How can an antibody cover a surface where hydrophobic side chains lie among charges of both signs? This site on the copper chaperone CopZ, from Bacteroidota, combines strands bearing isoleucines and an arginine with an acidic loop and part of a helix. All structures here are predicted, and the outcomes come from scoring their interfaces, not from measurement.

The target sequence is: MYADTKQILIFKTNIRTPKDHHAVKNSLDTHQQISQWNIDMQDVDCVLRIESYQVKTHEIIALINSQGYQCSELE

The starting antibody Fv is: VH: EVQLVQSGAEVKKPGESLKISCKGSGYNVKHIRIGWVRQMPGKGLEWMGIIDLGTSRTRYSPSFQGQVTISADKSITTAYLQWSSLKASDTAMYYCARSDFMGAGKSLDLWGQGTLVTVSS VL: DIVMTQTPLSSPVTLGQPASISCRSSQSLLDGDGKNKLSWLQQRPGQPPRLLIYEASNRFSGVPDRFSGSGAGTDFTLKISRVEAEDVGVYYCMQSVQYPRTFGGGTKVEIK

Predicted starting complex, target first:
Amino acid sequence: MYADTKQILIFKTNIRTPKDHHAVKNSLDTHQQISQWNIDMQDVDCVLRIESYQVKTHEIIALINSQGYQCSELE
Amino acid sequence: EVQLVQSGAEVKKPGESLKISCKGSGYNVKHIRIGWVRQMPGKGLEWMGIIDLGTSRTRYSPSFQGQVTISADKSITTAYLQWSSLKASDTAMYYCARSDFMGAGKSLDLWGQGTLVTVSS
Amino acid sequence: DIVMTQTPLSSPVTLGQPASISCRSSQSLLDGDGKNKLSWLQQRPGQPPRLLIYEASNRFSGVPDRFSGSGAGTDFTLKISRVEAEDVGVYYCMQSVQYPRTFGGGTKVEIK
Repeated sequence: MYADTKQILIFKTNIRTPKDHHAVKNSLDTHQQISQWNIDMQDVDCVLRIESYQVKTHEIIALINSQGYQCSELE
Repeated sequence: EVQLVQSGAEVKKPGESLKISCKGSGYNVKHIRIGWVRQMPGKGLEWMGIIDLGTSRTRYSPSFQGQVTISADKSITTAYLQWSSLKASDTAMYYCARSDFMGAGKSLDLWGQGTLVTVSS
Repeated sequence: DIVMTQTPLSSPVTLGQPASISCRSSQSLLDGDGKNKLSWLQQRPGQPPRLLIYEASNRFSGVPDRFSGSGAGTDFTLKISRVEAEDVGVYYCMQSVQYPRTFGGGTKVEIK
């Protein structure tokens, strides 16, 4: 099955502080298709990593933008 | 299980170049960082730097900035530590170690077996 | 750089007795995600280091339950409840809250 392999999606964000992390935590924790996530706030791009089977990059971008933060795909 | 396998021991003379390797096994390199740690004979551990296999970015300890080059080939899940001109003071054991952001956080949860580098005239 | 200070430097212990190792940091190890980025590593003689404890108190997979970690902020402790012969080696704390990562100077545990 094409969809039975977990994928890691990587994004540039401006989620930079503990307050910013807190602001997105609930939305990411409760997303039914995200199995794990983290944000490397020490990286200059504040890299968000998403582990999932089928989540699309535009869904994550929309979710993070809805919380008031910038998000774009890091290839 | 993921393993880190390092290249074999090296005996070199001052002024020679050297590139040692750390090969991992696994499919999801995007959340993996490979760090390099030096242990001089009879001494403790020193963090040299790290490469993020997902972003290809490196960071160096200030003590090693400009002294070594850390690089990777993601297609074969291999990280490298390289010297352009070795000194006798580079004689040490060099470890690679993995940081898995989806596992034990920013900890070094898997270690290679070490590469002994001996630099002498 | 965050300075990591371990005490004692050497801990000779009678088999079956407890050991306690302290690690203090020059700055808080509390990260933006609310977790203390303090690890404990064990290096047995002639072997590479291995992870024992991560995020101050979480035992890594395969680590015996006689190892426990505690602490927060700048003050952390590793305890071995009953020292066994295989526990001989050098123990290091490491912070990963900022770059560069830094290690403590090590604590040698040995059987007296």

Numbering is sequential along each chain. Antibody residues are marked heavy or light, and all others are the target's. Each trial modifies the incumbent, the best design so far.

What follows from combining light G32Y and light Q98T? The pair is superior to the start by the score and becomes the incumbent. In CDR-L1, glycine only grazes target Pro18, His21 and Met41, whereas tyrosine rests against all three, although light Asp33 loses its His21 contact. Light position 98, in CDR-L3, hardly reaches Gln42 either way. The added ring is a plausible explanation, but neither replacement is tested alone.

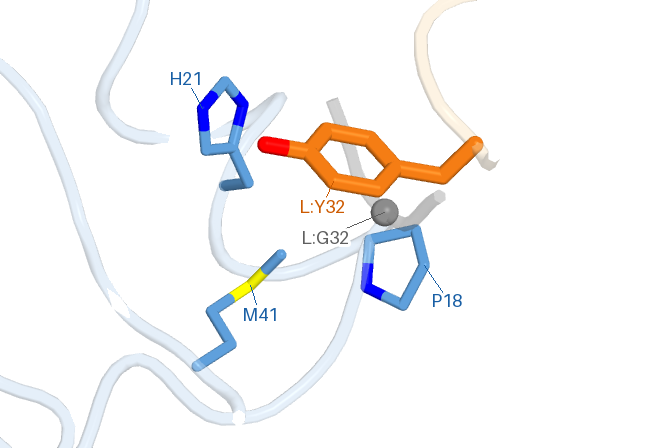
Light G32Y is shown beside Pro18, His21 and Met41, with the old side chain gray, the new one orange and target residues blue. Only one of the repeated predictions is pictured each time, with dashes for its possible hydrogen bonds; the description keeps to bonds found in a majority of the models.

How do heavy R57Y and heavy R59E fare in CDR-H2? They are far inferior by the score. In the incumbent, heavy Arg57 forms salt bridges with Asp43 and Asp45, and heavy Arg59 hydrogen-bonds to the Gln42 backbone. The variant cannot be placed reliably, so its contacts are unknown, but removing two positive charges and adding a negative one probably suits this acidic loop poorly.

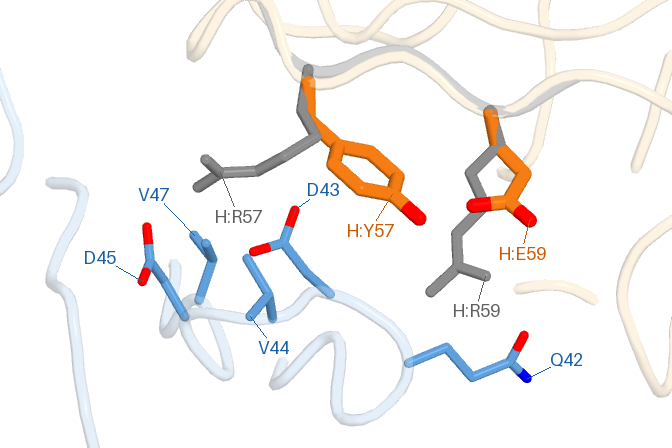
Heavy R57Y and R59E are overlaid on the incumbent's pose near target Gln42, Asp43 and Asp45.

Does light Y99F change the ranking? The designs are about level by the score, so the incumbent stays. Either ring at this CDR-L3 position lies against Gln42, suggesting that the hydroxyl contributes little.

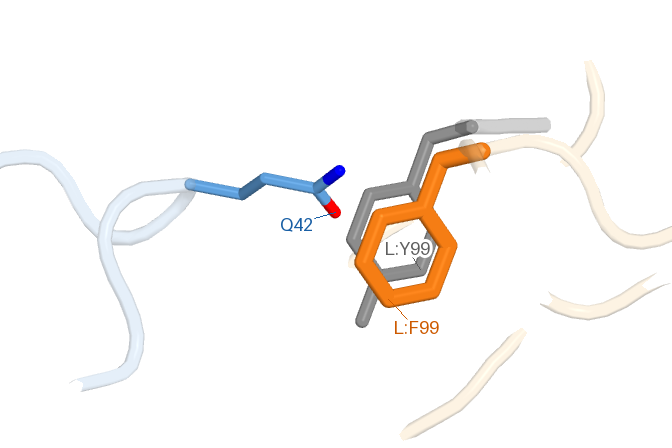
Light Y99F appears beside target Gln42.

What does heavy G54F do? By the score it is superior, and it is carried forward. Glycine in CDR-H2 scarcely meets Ile10, while phenylalanine contacts both Ile10 and Leu74. Covering hydrophobic surface likely explains the gain. Meanwhile, heavy Arg33 loses its salt bridge to Asp40 but also moves clear of the like-charged Arg49.

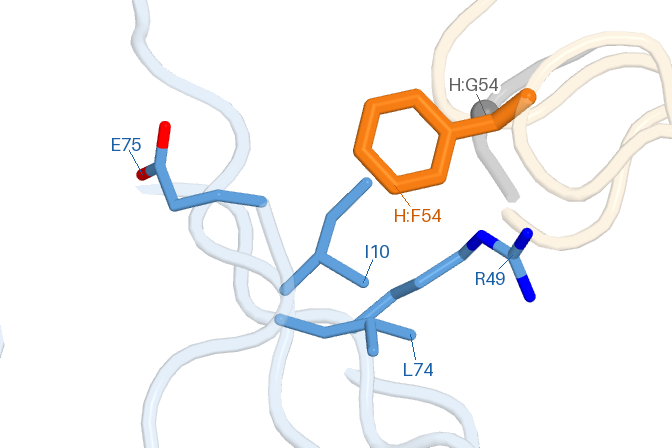
Heavy G54F is drawn with target Ile10, Arg49 and Leu74.

Where do heavy R33Y and light K37L place the design? It is inferior by the score. Heavy Arg33, in CDR-H1, now only brushes Asp40, and the tyrosine hydrogen-bonds to both Asp40 and Arg49. However, heavy Phe101 loses its contact with Asp40. Light position 37 has no stable target contact before or after. New hydrogen bonds evidently do not guarantee a gain, though either replacement could be responsible.

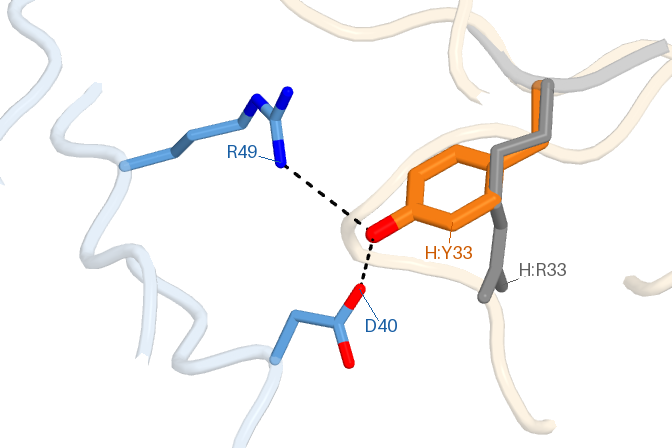
Heavy R33Y appears with target Asp40 and Arg49.

What happens with heavy K30W and heavy F54I? The score marks them as far inferior. Heavy Lys30, in CDR-H1, lies along Ile8 and Ile10, hydrogen-bonds to the Ile8 backbone, and uses its own backbone to bond with Arg49. Tryptophan holds none of these contacts, heavy Ile54 keeps Ile10 but not Leu74, and the pose shifts. The bulky indole may not fit where the slender lysine does.

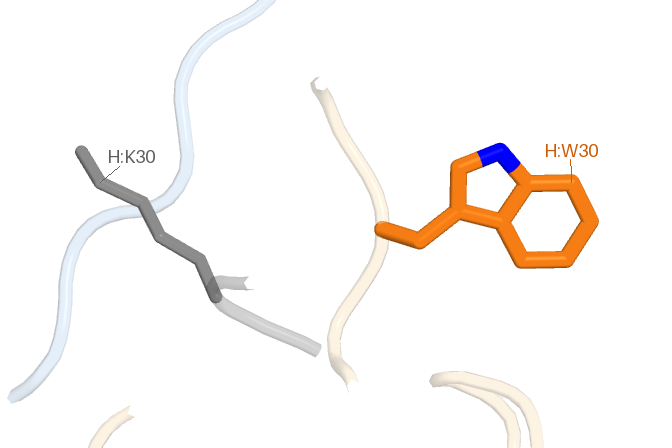
Heavy K30W is shown with the incumbent laid onto the variant's pose.

How does heavy M102S compare? This single CDR-H3 replacement is far inferior by the score. Methionine lies against Gln36 and Trp37, whereas serine offers only a backbone hydrogen bond to Asn38. Heavy Lys30 also loses both its hydrogen bonds, so the long nonpolar side chain may help seat the antibody as well as cover this strand.

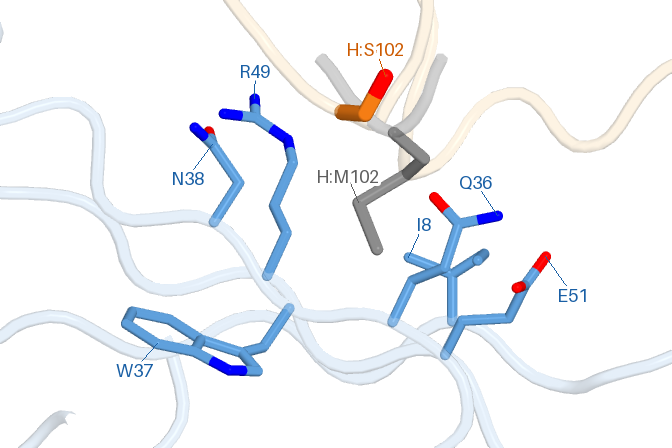
Heavy M102S is drawn near target Gln36, Trp37 and Asn38.

What about heavy R33L with light Y32I? The score leaves them roughly tied with the incumbent, which is retained. Leucine gives up only a marginal approach to Asp40. Light Ile32 still meets Pro18 and His21, though not Met41, suggesting that a nonaromatic side chain can serve at the helix, at least in this pairing.

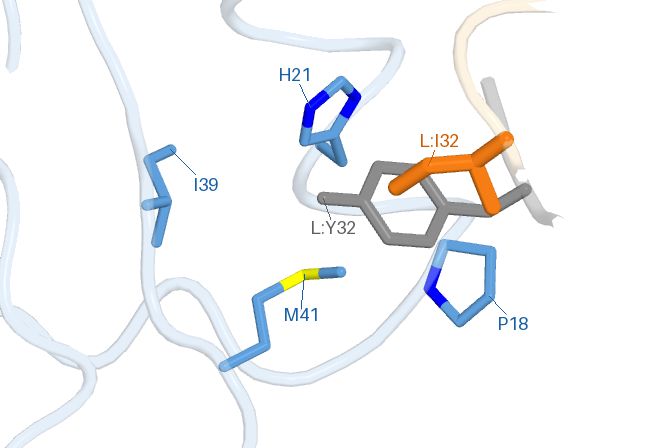
Light Y32I appears beside target Pro18, His21 and Met41.

How do heavy F54L and light Y32F rank? Together they prove far inferior by the score. Light Phe32 keeps the tyrosine's three partners, and heavy Leu54 keeps Ile10 while losing Leu74. Elsewhere, heavy Lys30 loses its Ile8 hydrogen bond and its Ile10 contact. That disturbance may matter, since the local changes alone hardly explain so large a drop.

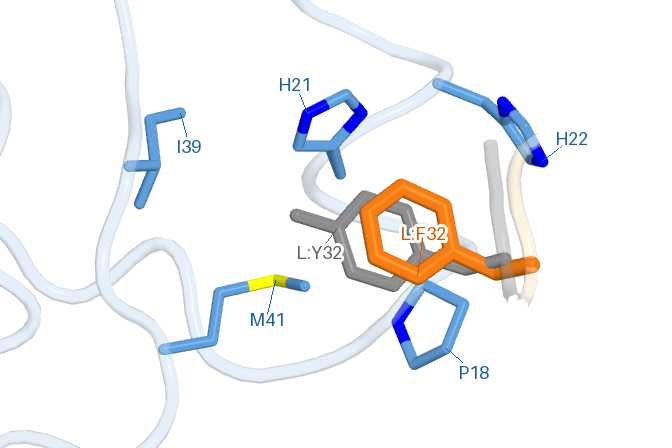
Light Y32F is shown with target Pro18, His21 and Met41.

What is the effect of heavy K30R plus heavy F101W? The variant is inferior by the score. Arginine stays against Ile8 and Ile10 but lacks both hydrogen bonds of the lysine residue. In CDR-H3, heavy Phe101 spans Asn38, Asp40 and Arg49, while tryptophan retains only Arg49. Preserving charge or aromatic character need not preserve fit.

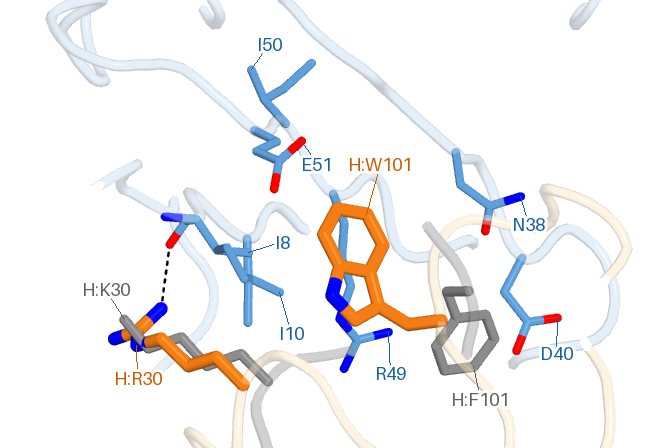
Heavy K30R and F101W appear among target Ile8, Ile10, Asn38, Asp40 and Arg49.

And if heavy F101W is paired with light Y32E? This combination is far inferior to the incumbent by the score. Tryptophan again leaves Asn38 and Asp40, now lying against Ile8, Arg49 and Glu51. Light Glu32 keeps His21 and Met41 but loses Pro18, and partly burying its charge may be costly. A new salt bridge from light Asp33 to target Lys25 does not compensate.

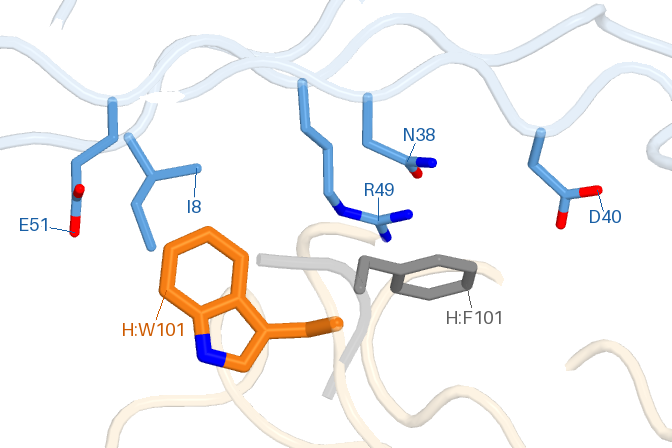
Heavy F101W is drawn with target Ile8, Asn38, Asp40, Arg49 and Glu51.

What comes of heavy H31Y and heavy R57W? By the score, the result is inferior. In CDR-H1, tyrosine keeps histidine's contact with Ile8 and adds a hydrogen bond to Glu51. Tryptophan still touches Asp43 but gives up Val44 and both salt bridges. Losing that charge pairing is a likely cost, even though heavy Arg33 now bridges to Asp40 and Asp43.

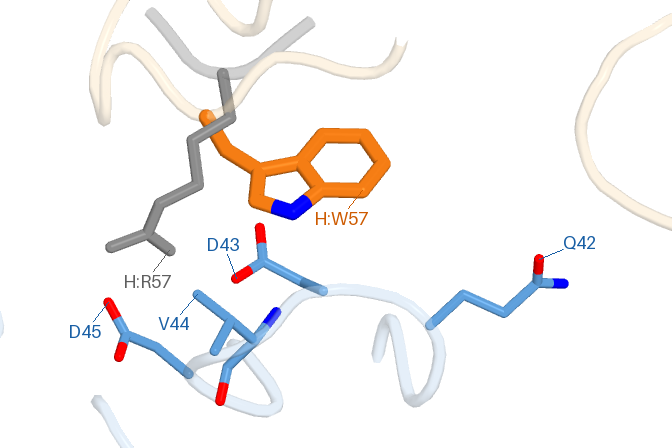
Heavy R57W appears beside target Asp43, Val44 and Asp45.

Where do heavy H31L and heavy R59V stand? They are far superior by the score, and both enter the incumbent. Leucine contacts Ile8 as histidine does, and may be a better nonpolar match. Valine drops the hydrogen bond to the Gln42 backbone and makes no lasting contact. Heavy Met102 gains Asn38 while heavy Phe54 loses Leu74. These contacts do not explain the size of the gain or show which replacement supplies it.

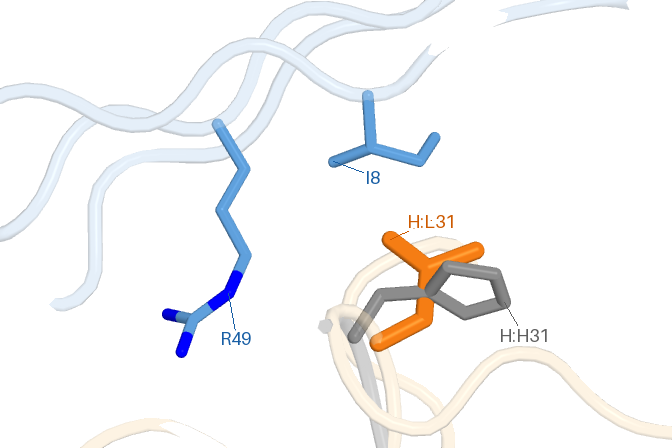
Heavy H31L is shown with target Ile8 and Arg49.

How does the design respond to heavy K30R and heavy L31Y? It becomes far inferior by the score. This time arginine reproduces the lysine's contacts, hydrogen bonds included, while tyrosine still meets Ile8 and heavy Phe54 regains Leu74. The contacts leave the loss unexplained, although the larger side chains may fit less comfortably.

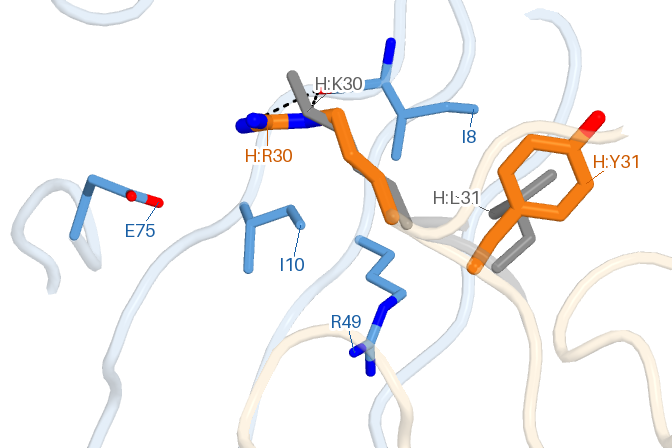
Heavy K30R and L31Y are drawn near target Ile8, Ile10 and Arg49.

What does heavy R57G yield? The score places it far below the incumbent. Arginine lies against Asp43 and Val44 and pairs its charge with Asp43 and Asp45, whereas glycine merely skims Asp43. Made alone, this replacement supports the inference that the acidic loop favors a long, positive side chain.

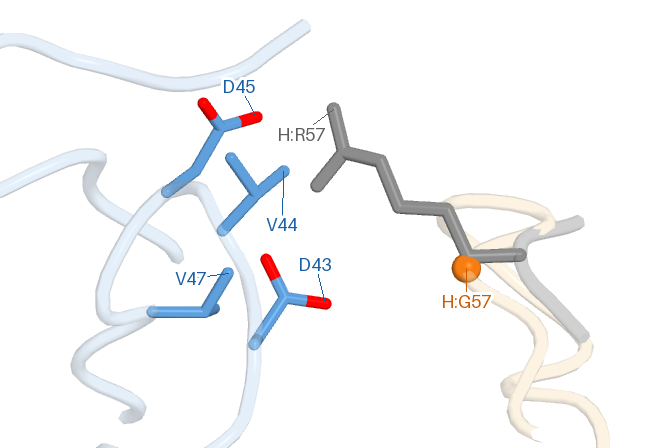
Heavy R57G appears with target Asp43, Val44 and Asp45.

The best design overall is far superior to the start by the score, and its interface is confidently predicted. It carries light G32Y and Q98T with heavy H31L, G54F and R59V.

Its sequence is: VH: EVQLVQSGAEVKKPGESLKISCKGSGYNVKLIRIGWVRQMPGKGLEWMGIIDLFTSRTVYSPSFQGQVTISADKSITTAYLQWSSLKASDTAMYYCARSDFMGAGKSLDLWGQGTLVTVSS VL: DIVMTQTPLSSPVTLGQPASISCRSSQSLLDYDGKNKLSWLQQRPGQPPRLLIYEASNRFSGVPDRFSGSGAGTDFTLKISRVEAEDVGVYYCMQSVTYPRTFGGGTKVEIK

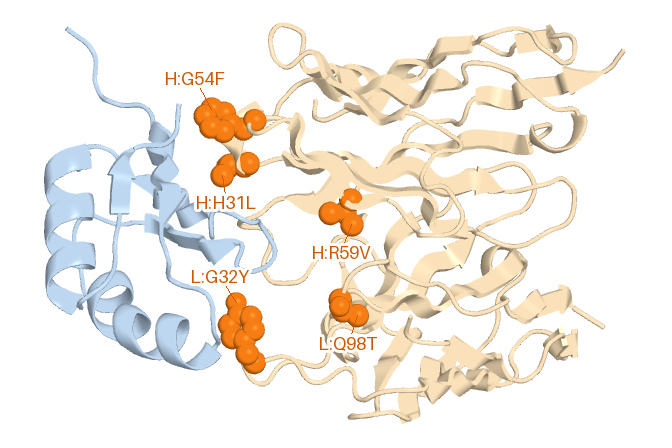
The final complex shows the target in pale blue, the antibody in pale orange and side chains differing from the start as orange spheres.

What, then, does CopZ want from a binder? The predictions favor nonpolar cover for Ile8 and Ile10 from heavy Leu31 and heavy Phe54, alongside a slender, hydrogen-bonding heavy Lys30. They favor heavy Arg57 at the acidic loop, heavy Met102 against Gln36 and Trp37, and heavy Phe101 across Asn38, Asp40 and Arg49. At the helix, light position 32 appears to suit a substantial uncharged side chain such as tyrosine, while light position 99 accepts tyrosine or phenylalanine.

The preferences at heavy positions 54, 57 and 102 are the firmest, because single replacements test them. The predictions argue against removing the charge of heavy Arg57 or shortening heavy Met102 to serine. With less certainty, since these changes come in pairs, they also disfavor enlarging heavy residues 30, 31 or 101, trading the ring of heavy Phe54 for a branched side chain, and placing an acid at light position 32.